# Tuning a minibinder for a lipoyl-binding domain

The binder covers a patch of strands and loops, with both charged and nonpolar side chains, on a lipoyl-binding domain-containing protein from Planctomycetota. All structures are modeled, and every binding outcome is a prediction drawn from them, not a measurement.

Target sequence: MSQPHDVQTGEQHPAPPVRRARLVVPDLGLGSASLAISLWLVGEGERVAAGDRVVEIVAGAATIDLEAPLDGRLIAILRDEDDPVAPGEVLAEFEGAS

Starting 69-residue binder: GIIIKVKIPEKIKDPKVLKLLGIKPAFKDIEIKGYRVWLRLNNPTKEEVDKILEYLRKKSDELEIEVIQ

Backbone model:
Amino acid sequence: MSQPHDVQTGEQHPAPPVRRARLVVPDLGLGSASLAISLWLVGEGERVAAGDRVVEIVAGAATIDLEAPLDGRLIAILRDEDDPVAPGEVLAEFEGAS
Amino acid sequence: GIIIKVKIPEKIKDPKVLKLLGIKPAFKDIEIKGYRVWLRLNNPTKEEVDKILEYLRKKSDELEIEVIQ
């Protein structure tokens, strides 16, 4: 049996452009506290919904919880657990779902 | 402990405000709404909490800040 069709029928809807956002270390006024990645709650390639908790950063006796910025997928982790980090440093990249 | 929840309750185009809370969109037309950052403090002093609140207020007047005890 051959493939019965090879093109769209009806209206043609090209896929919307892929949306991307990077998660960076926030600047919350924690002074000279040493910051480090404590735990990734989502792995590379996993789907996320906006507002899902994705990473914990420890800052001395404090913890910063960051959320997925969009519905989509975590496509790259750029800092590993236990890595020291600093405000503004890129942690991860997310790709939006259409 | 005390939790400081920092939220952007509306669509924000200003990349400086987004970056303050840890987001850098690849394109300026990406819509980010209602993004939140949670800061959990273990037994902080009132002075420590007040300093953080003053810092955040100074950085942007668009933030909604909630202190949860």

Each mutant is made from and compared with the current lead, initially the starting binder. Substitutions are always in the binder, and target residues are marked as such.

## 1. F27D, I30L

Loop residue F27 grazes target V18 and R20, while I30 rests against target R19 and R20. What happens when both change?

The mutant is predicted to bind more tightly and becomes the current lead. D27 forms a salt bridge with target R19, and L30 touches target R19 and L70. An acid plausibly suits this arginine-bearing edge, though neither substitution is tested alone.

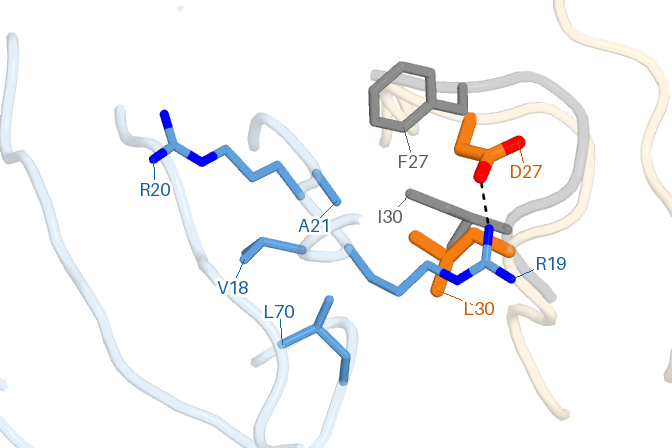
I30L and F27D near target R19, R20 and L70, with old side chains gray, new ones orange and target residues blue. These views use one predicted model apiece and draw its polar contacts as dashes; the text counts only contacts that most of the models share.

## 2. G22E, K24R, A26F, D27N

Binder G22, K24 and A26 make backbone hydrogen bonds to target V24, R22 and R20, respectively, and D27 pairs with target R19. How does replacing them all fare?

Computed binding goes down sharply, and no reliable complex emerges. Added bulk along the paired backbone or the lost acid could be responsible.

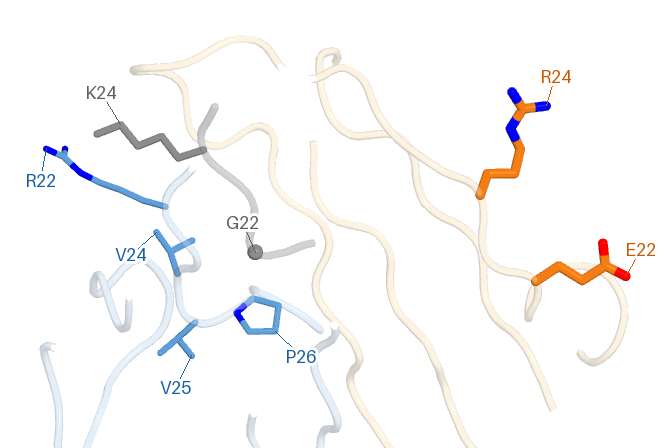
G22E and K24R laid onto the earlier pose, near target R22 and V24.

## 3. L20I, R36H, L39W, R40D

Binder L20 hydrogen-bonds to target D27, and L39 touches target L28 and L30. On the same strand as L39, R36 pairs with target E67, and R40 with target E56 and D65. What do these substitutions do?

They are predicted to be very damaging. W39 reaches target I64, but I20 loses its hydrogen bond and both arginines' salt bridges disappear. Putting D40 beside target acids probably adds repulsion.

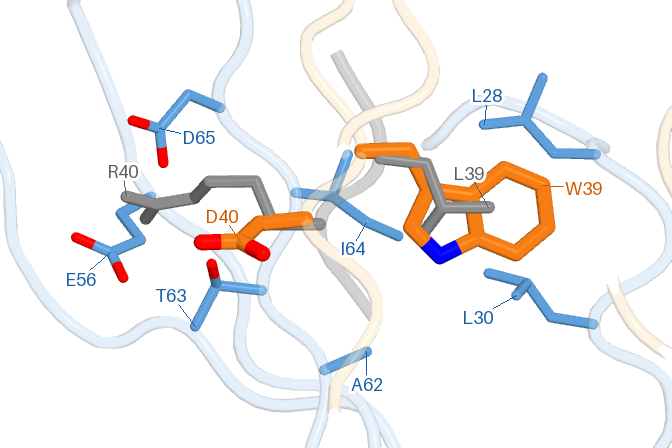
L39W and R40D near target L28, L30, E56 and D65.

## 4. Y55T, L56Y

On the binder's second helix, Y55 hydrogen-bonds to target D27 and covers target L28 and G29, while L56 touches target L28. What if the aromatic ring moves one position along?

The mutant is predicted to bind much more weakly. T55 no longer reaches target D27, Y56 gains no new partner, and L20 loses its backbone bond. The helix probably fits the target loop less well.

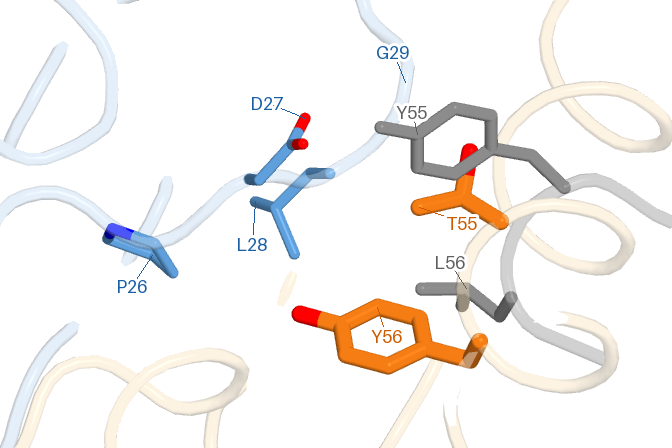
Y55T and L56Y near target D27, L28 and G29.

## 5. L20F, L21I, L30M, Y55F

Binder L20 and Y55 hydrogen-bond to target D27, L21 brushes target P26, L28 and L66, and L30 touches target R19 and L70. How does this set compare?

It is predicted to be tolerated, and the current lead stays. F20 keeps the backbone bond, M30 adds target R20 and A21, and F55 keeps its packing without a hydrogen bond. The tyrosine hydroxyl seems dispensable in this combination.

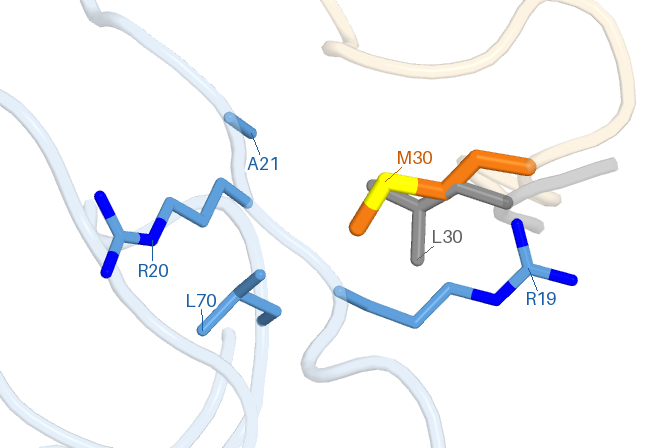
L30M near target R19, R20, A21 and L70.

## 6. K24V

Binder K24 pairs its backbone with target R22, bringing their positive charges close. What does valine do here?

Computed binding goes up, and K24V joins the current lead. The valine keeps the backbone bond and packs against target V24. It likely helps by removing repulsion and supplying a nonpolar side chain that favors strands.

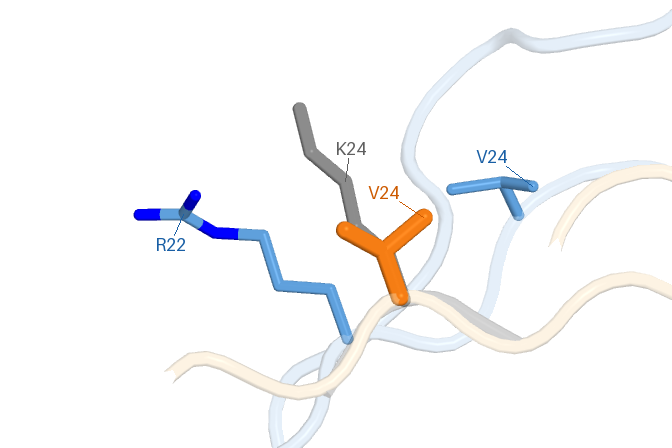
K24V near target R22 and V24.

## 7. V24A, I32V, L39R, N42K

Binder V24 touches target V24, I32 skims target P69, L39 touches target L30, and N42 pairs its backbone with target A61. What is the combined effect?

Predicted binding is far weaker. R39 hydrogen-bonds to the backbone of target L28 and G29, but A24 loses its packing and K42 its backbone bond. The new polar contacts apparently cannot offset these losses.

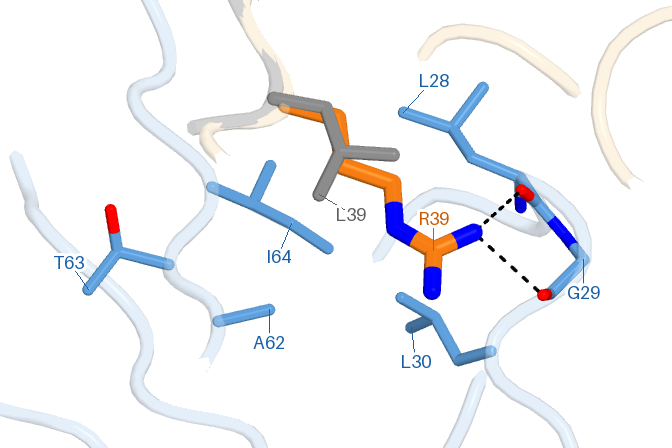
L39R near target L28, G29 and L30.

## 8. G22D, L30H, Y35F, I52V

Binder G22 bonds to target V24, L30 touches target R19, Y35 hydrogen-bonds to the backbone of target E67, and I52 touches target L30. Where does this mutant land?

It is predicted to bind much more weakly, with no dependable pose. An acid replacing glycine is one suspect, but no contacts are available to settle the cause.

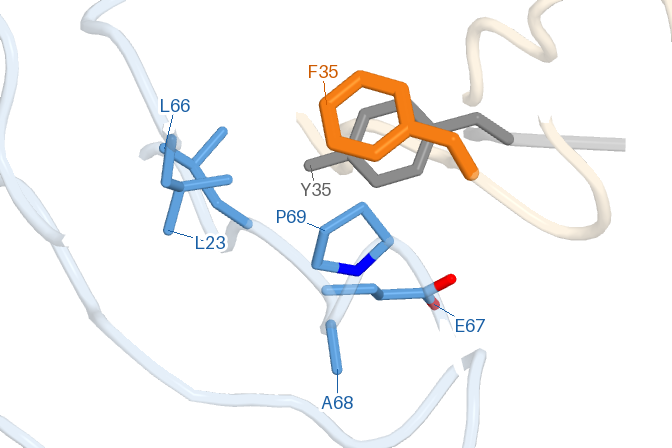
Y35F near target E67, A68 and P69.

## 9. I23Q, I32E, L39H, L41Y

Binder I23 and, lightly, I32 meet target P69, while L39 touches target L30 and L41 target A62. What follows from more polar side chains?

Computed binding goes down steeply, and the placement becomes uncertain. The original residues may support both the interface and the binder's own fold.

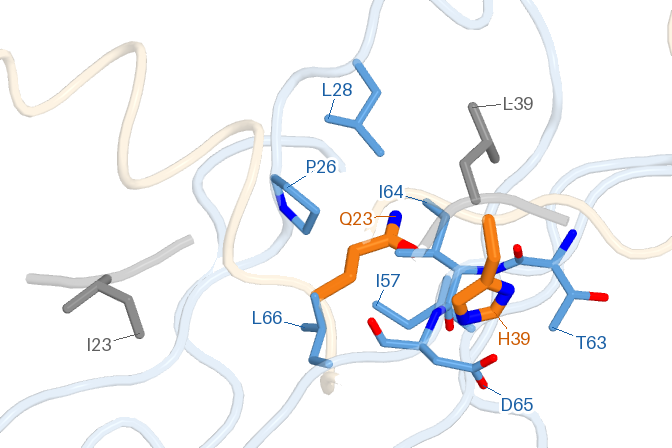
L39H and I23Q laid onto the earlier pose, near target L28, I64 and L66.

## 10. A26L

Binder A26 bonds through its backbone to target R20 and lies against it. Does a larger side chain matter?

Predicted binding is about the same, so the substitution is not kept. L26 extends to target A21 and R22, suggesting there is room here, though extra contact alone brings no clear gain.

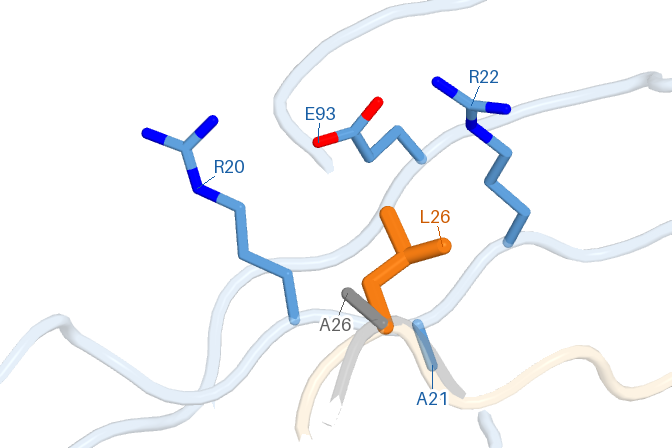
A26L near target R20, A21 and R22.

## 11. V24A, I52V, Y55L, L56G

Binder V24 touches target V24, while I52, Y55 and L56 cover the target loop from D27 to L30. What if all four shrink?

The mutant is predicted to bind far more weakly. A24 keeps only its backbone bond, V52 and L55 scarcely reach the target, and G56 has no lasting contact. Lost packing is the likely cause, and glycine may also loosen the helix.

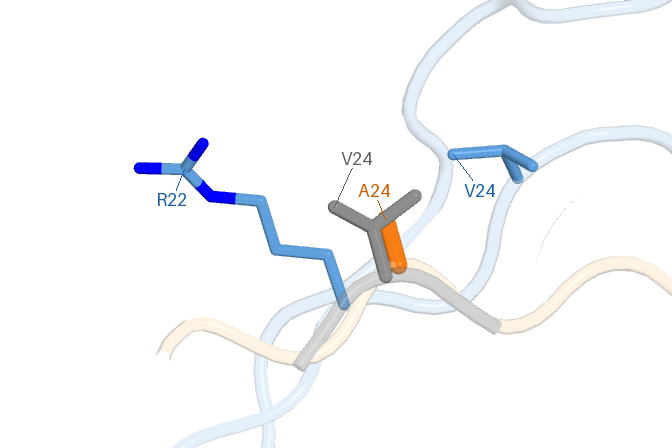
V24A near target R22 and V24.

## 12. L20F, Y35H, L39Q, Y55E

Binder L20 and Y55 bond to target D27, Y35 contacts target E67 and P69, and L39 touches target L30. How do the replacements perform?

Together they are predicted to be highly damaging. F20 keeps its contacts, but H35 loses the hydrogen bond and target P69, Q39 shifts to target L28, and E55 touches only target G29. Polar groups probably cover these surfaces poorly, and E55 may repel target D27.

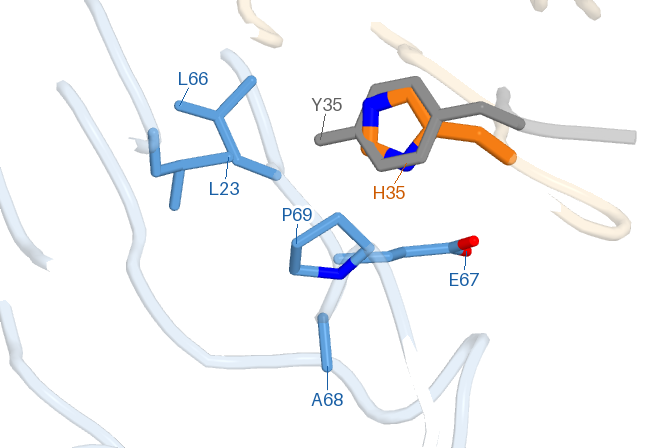
Y35H near target E67 and P69.

## 13. R36Y, L39D

Binder R36 forms a salt bridge with target E67, and L39 rests on target L30. What results from changing both?

Computed binding goes down greatly, leaving no trustworthy pose. Removing a charge pair while placing an acid beside target leucines is a plausible explanation.

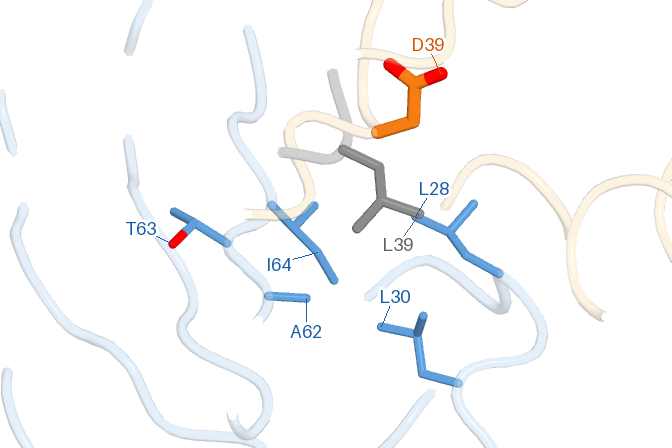
L39D laid onto the earlier pose, near target L28, L30 and I64.

## 14. G22N

Binder G22 makes a backbone hydrogen bond with target V24. How does asparagine alone compare?

It is predicted to bind much more weakly. N22 touches target V24, but the backbone bond is gone. The position may need glycine's small size or its unusual backbone freedom.

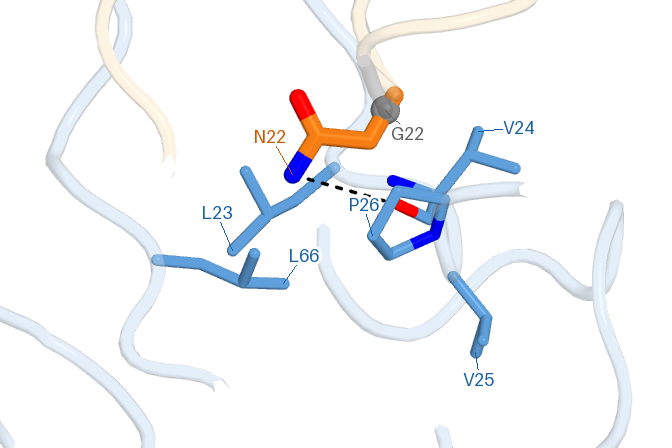
G22N near target V24, P26 and L66.

## 15. I23V, A26L, L30V, N42H

Binder I23 touches target P69 and L30 touches target R19, while A26 and N42 pair their backbones with target R20 and A61. What does this combination do?

It is predicted to be advantageous, and all four substitutions enter the current lead. V23 and H42 preserve the old contacts, L26 adds target A21, R22 and E93, and V30 adds target R20. Binder D27 now forms a salt bridge with target R20. The loop may sit better, but A26L alone was neutral and no single substitution can take the credit.

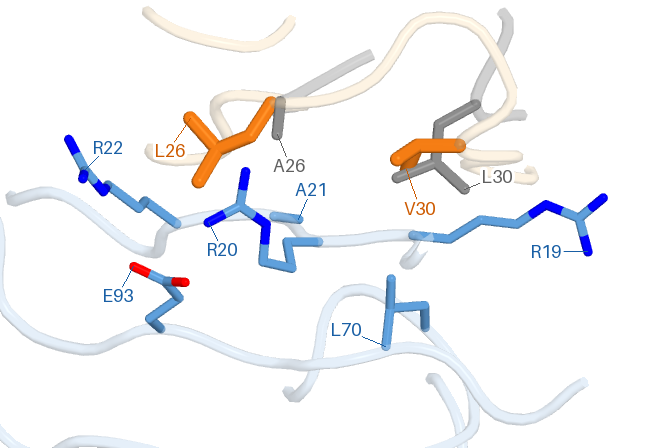
A26L and L30V near target R19, R20, R22 and E93.

## 16. G22F, L39V

Binder G22 bonds to target V24, and L39 touches target L30. What if one grows and the other shrinks?

The mutant is predicted to bind far more weakly. F22 keeps the bond and meets target P26, but V39 hardly reaches the target, and binder L20 and V24 lose contacts. The ring may push neighboring residues out of place.

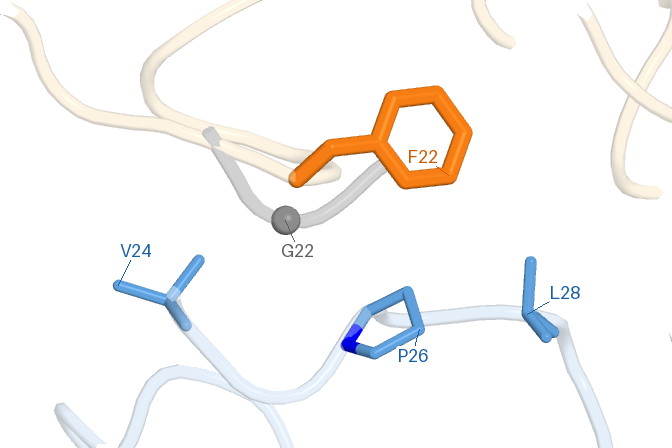
G22F near target V24, P26 and L28.

## 17. K19Y, V23Q, I32P, Y35F

Binder K19 brushes target V24, while V23, I32 and Y35 gather around target P69, with Y35 also bonding to the backbone of target E67. How does this mutant behave?

Computed binding goes down markedly. Q23 gains a hydrogen bond to the backbone of target P69, but P32 loses contact and F35 cannot make tyrosine's bond. Disturbing this largely nonpolar cluster probably costs more than the new bond returns.

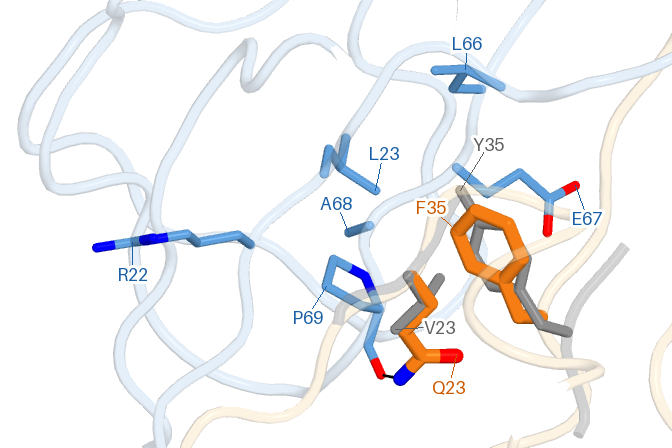
Y35F and V23Q near target L23, E67 and P69.

## 18. G22S

Binder G22 has only its backbone bond to target V24. What does a small polar side chain do?

The substitution is predicted to be very damaging. S22 keeps the bond and touches target P26 and L66, while Y35's hydrogen bond and binder K59's salt bridge to target D27 vanish. Even serine may shift the fit, so retaining the backbone bond seems insufficient.

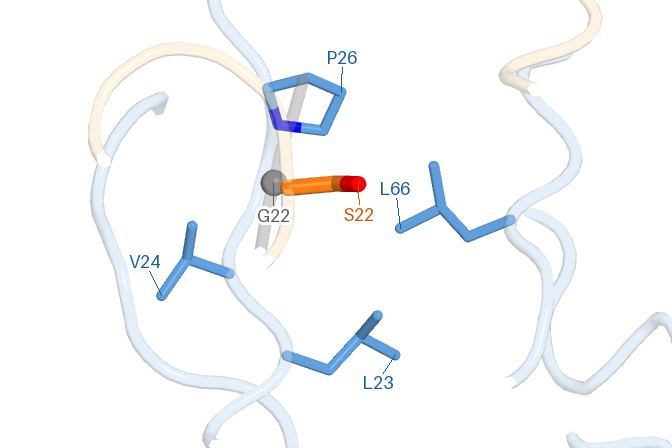
G22S near target V24, P26 and L66.

## What this target wants

The best design is mutant 15, carrying I23V, K24V, A26L, F27D, I30V and N42H relative to the start. Its modeled interface is confident, and it is predicted to bind much more tightly than the starting binder.

Final sequence: GIIIKVKIPEKIKDPKVLKLLGVVPLDKDVEIKGYRVWLRLHNPTKEEVDKILEYLRKKSDELEIEVIQ

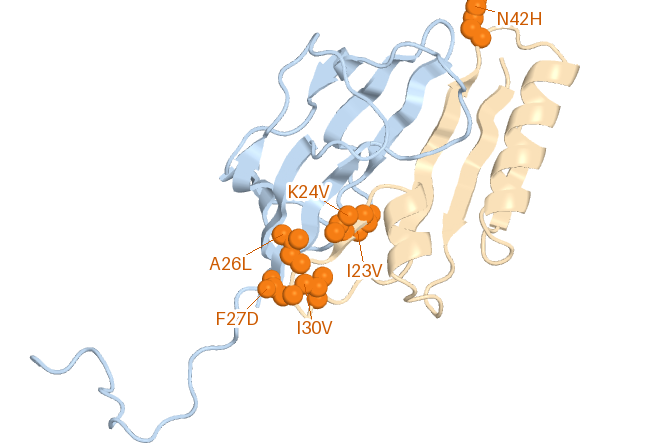
The final complex, with the target pale blue, the binder pale orange and side chains that differ from the start as orange spheres.

The predictions favor backbone pairing along two target edges: binder positions 22, 24 and 26 with target V24, R22 and R20, and positions 38, 40 and 42 with target D65, T63 and A61. Single substitutions give the firmest guidance, favoring glycine at 22 and valine over lysine at 24.

Evidence from combined substitutions favors an acid at binder position 27 beside target R19 and R20, and arginines at 36 and 40 facing the target's acids. It also favors nonpolar residues at 23 and 32 with tyrosine at 35 around target P69. Over the target loop from D27 to L30, the preferred binder residues are L39, I52, L56 and an aromatic ring at 55. Positions 26 and 30 accept several nonpolar side chains.

The predictions argue against adding a side chain at 22, setting like charges together, and shrinking the residues that cover the target's leucines or making them polar.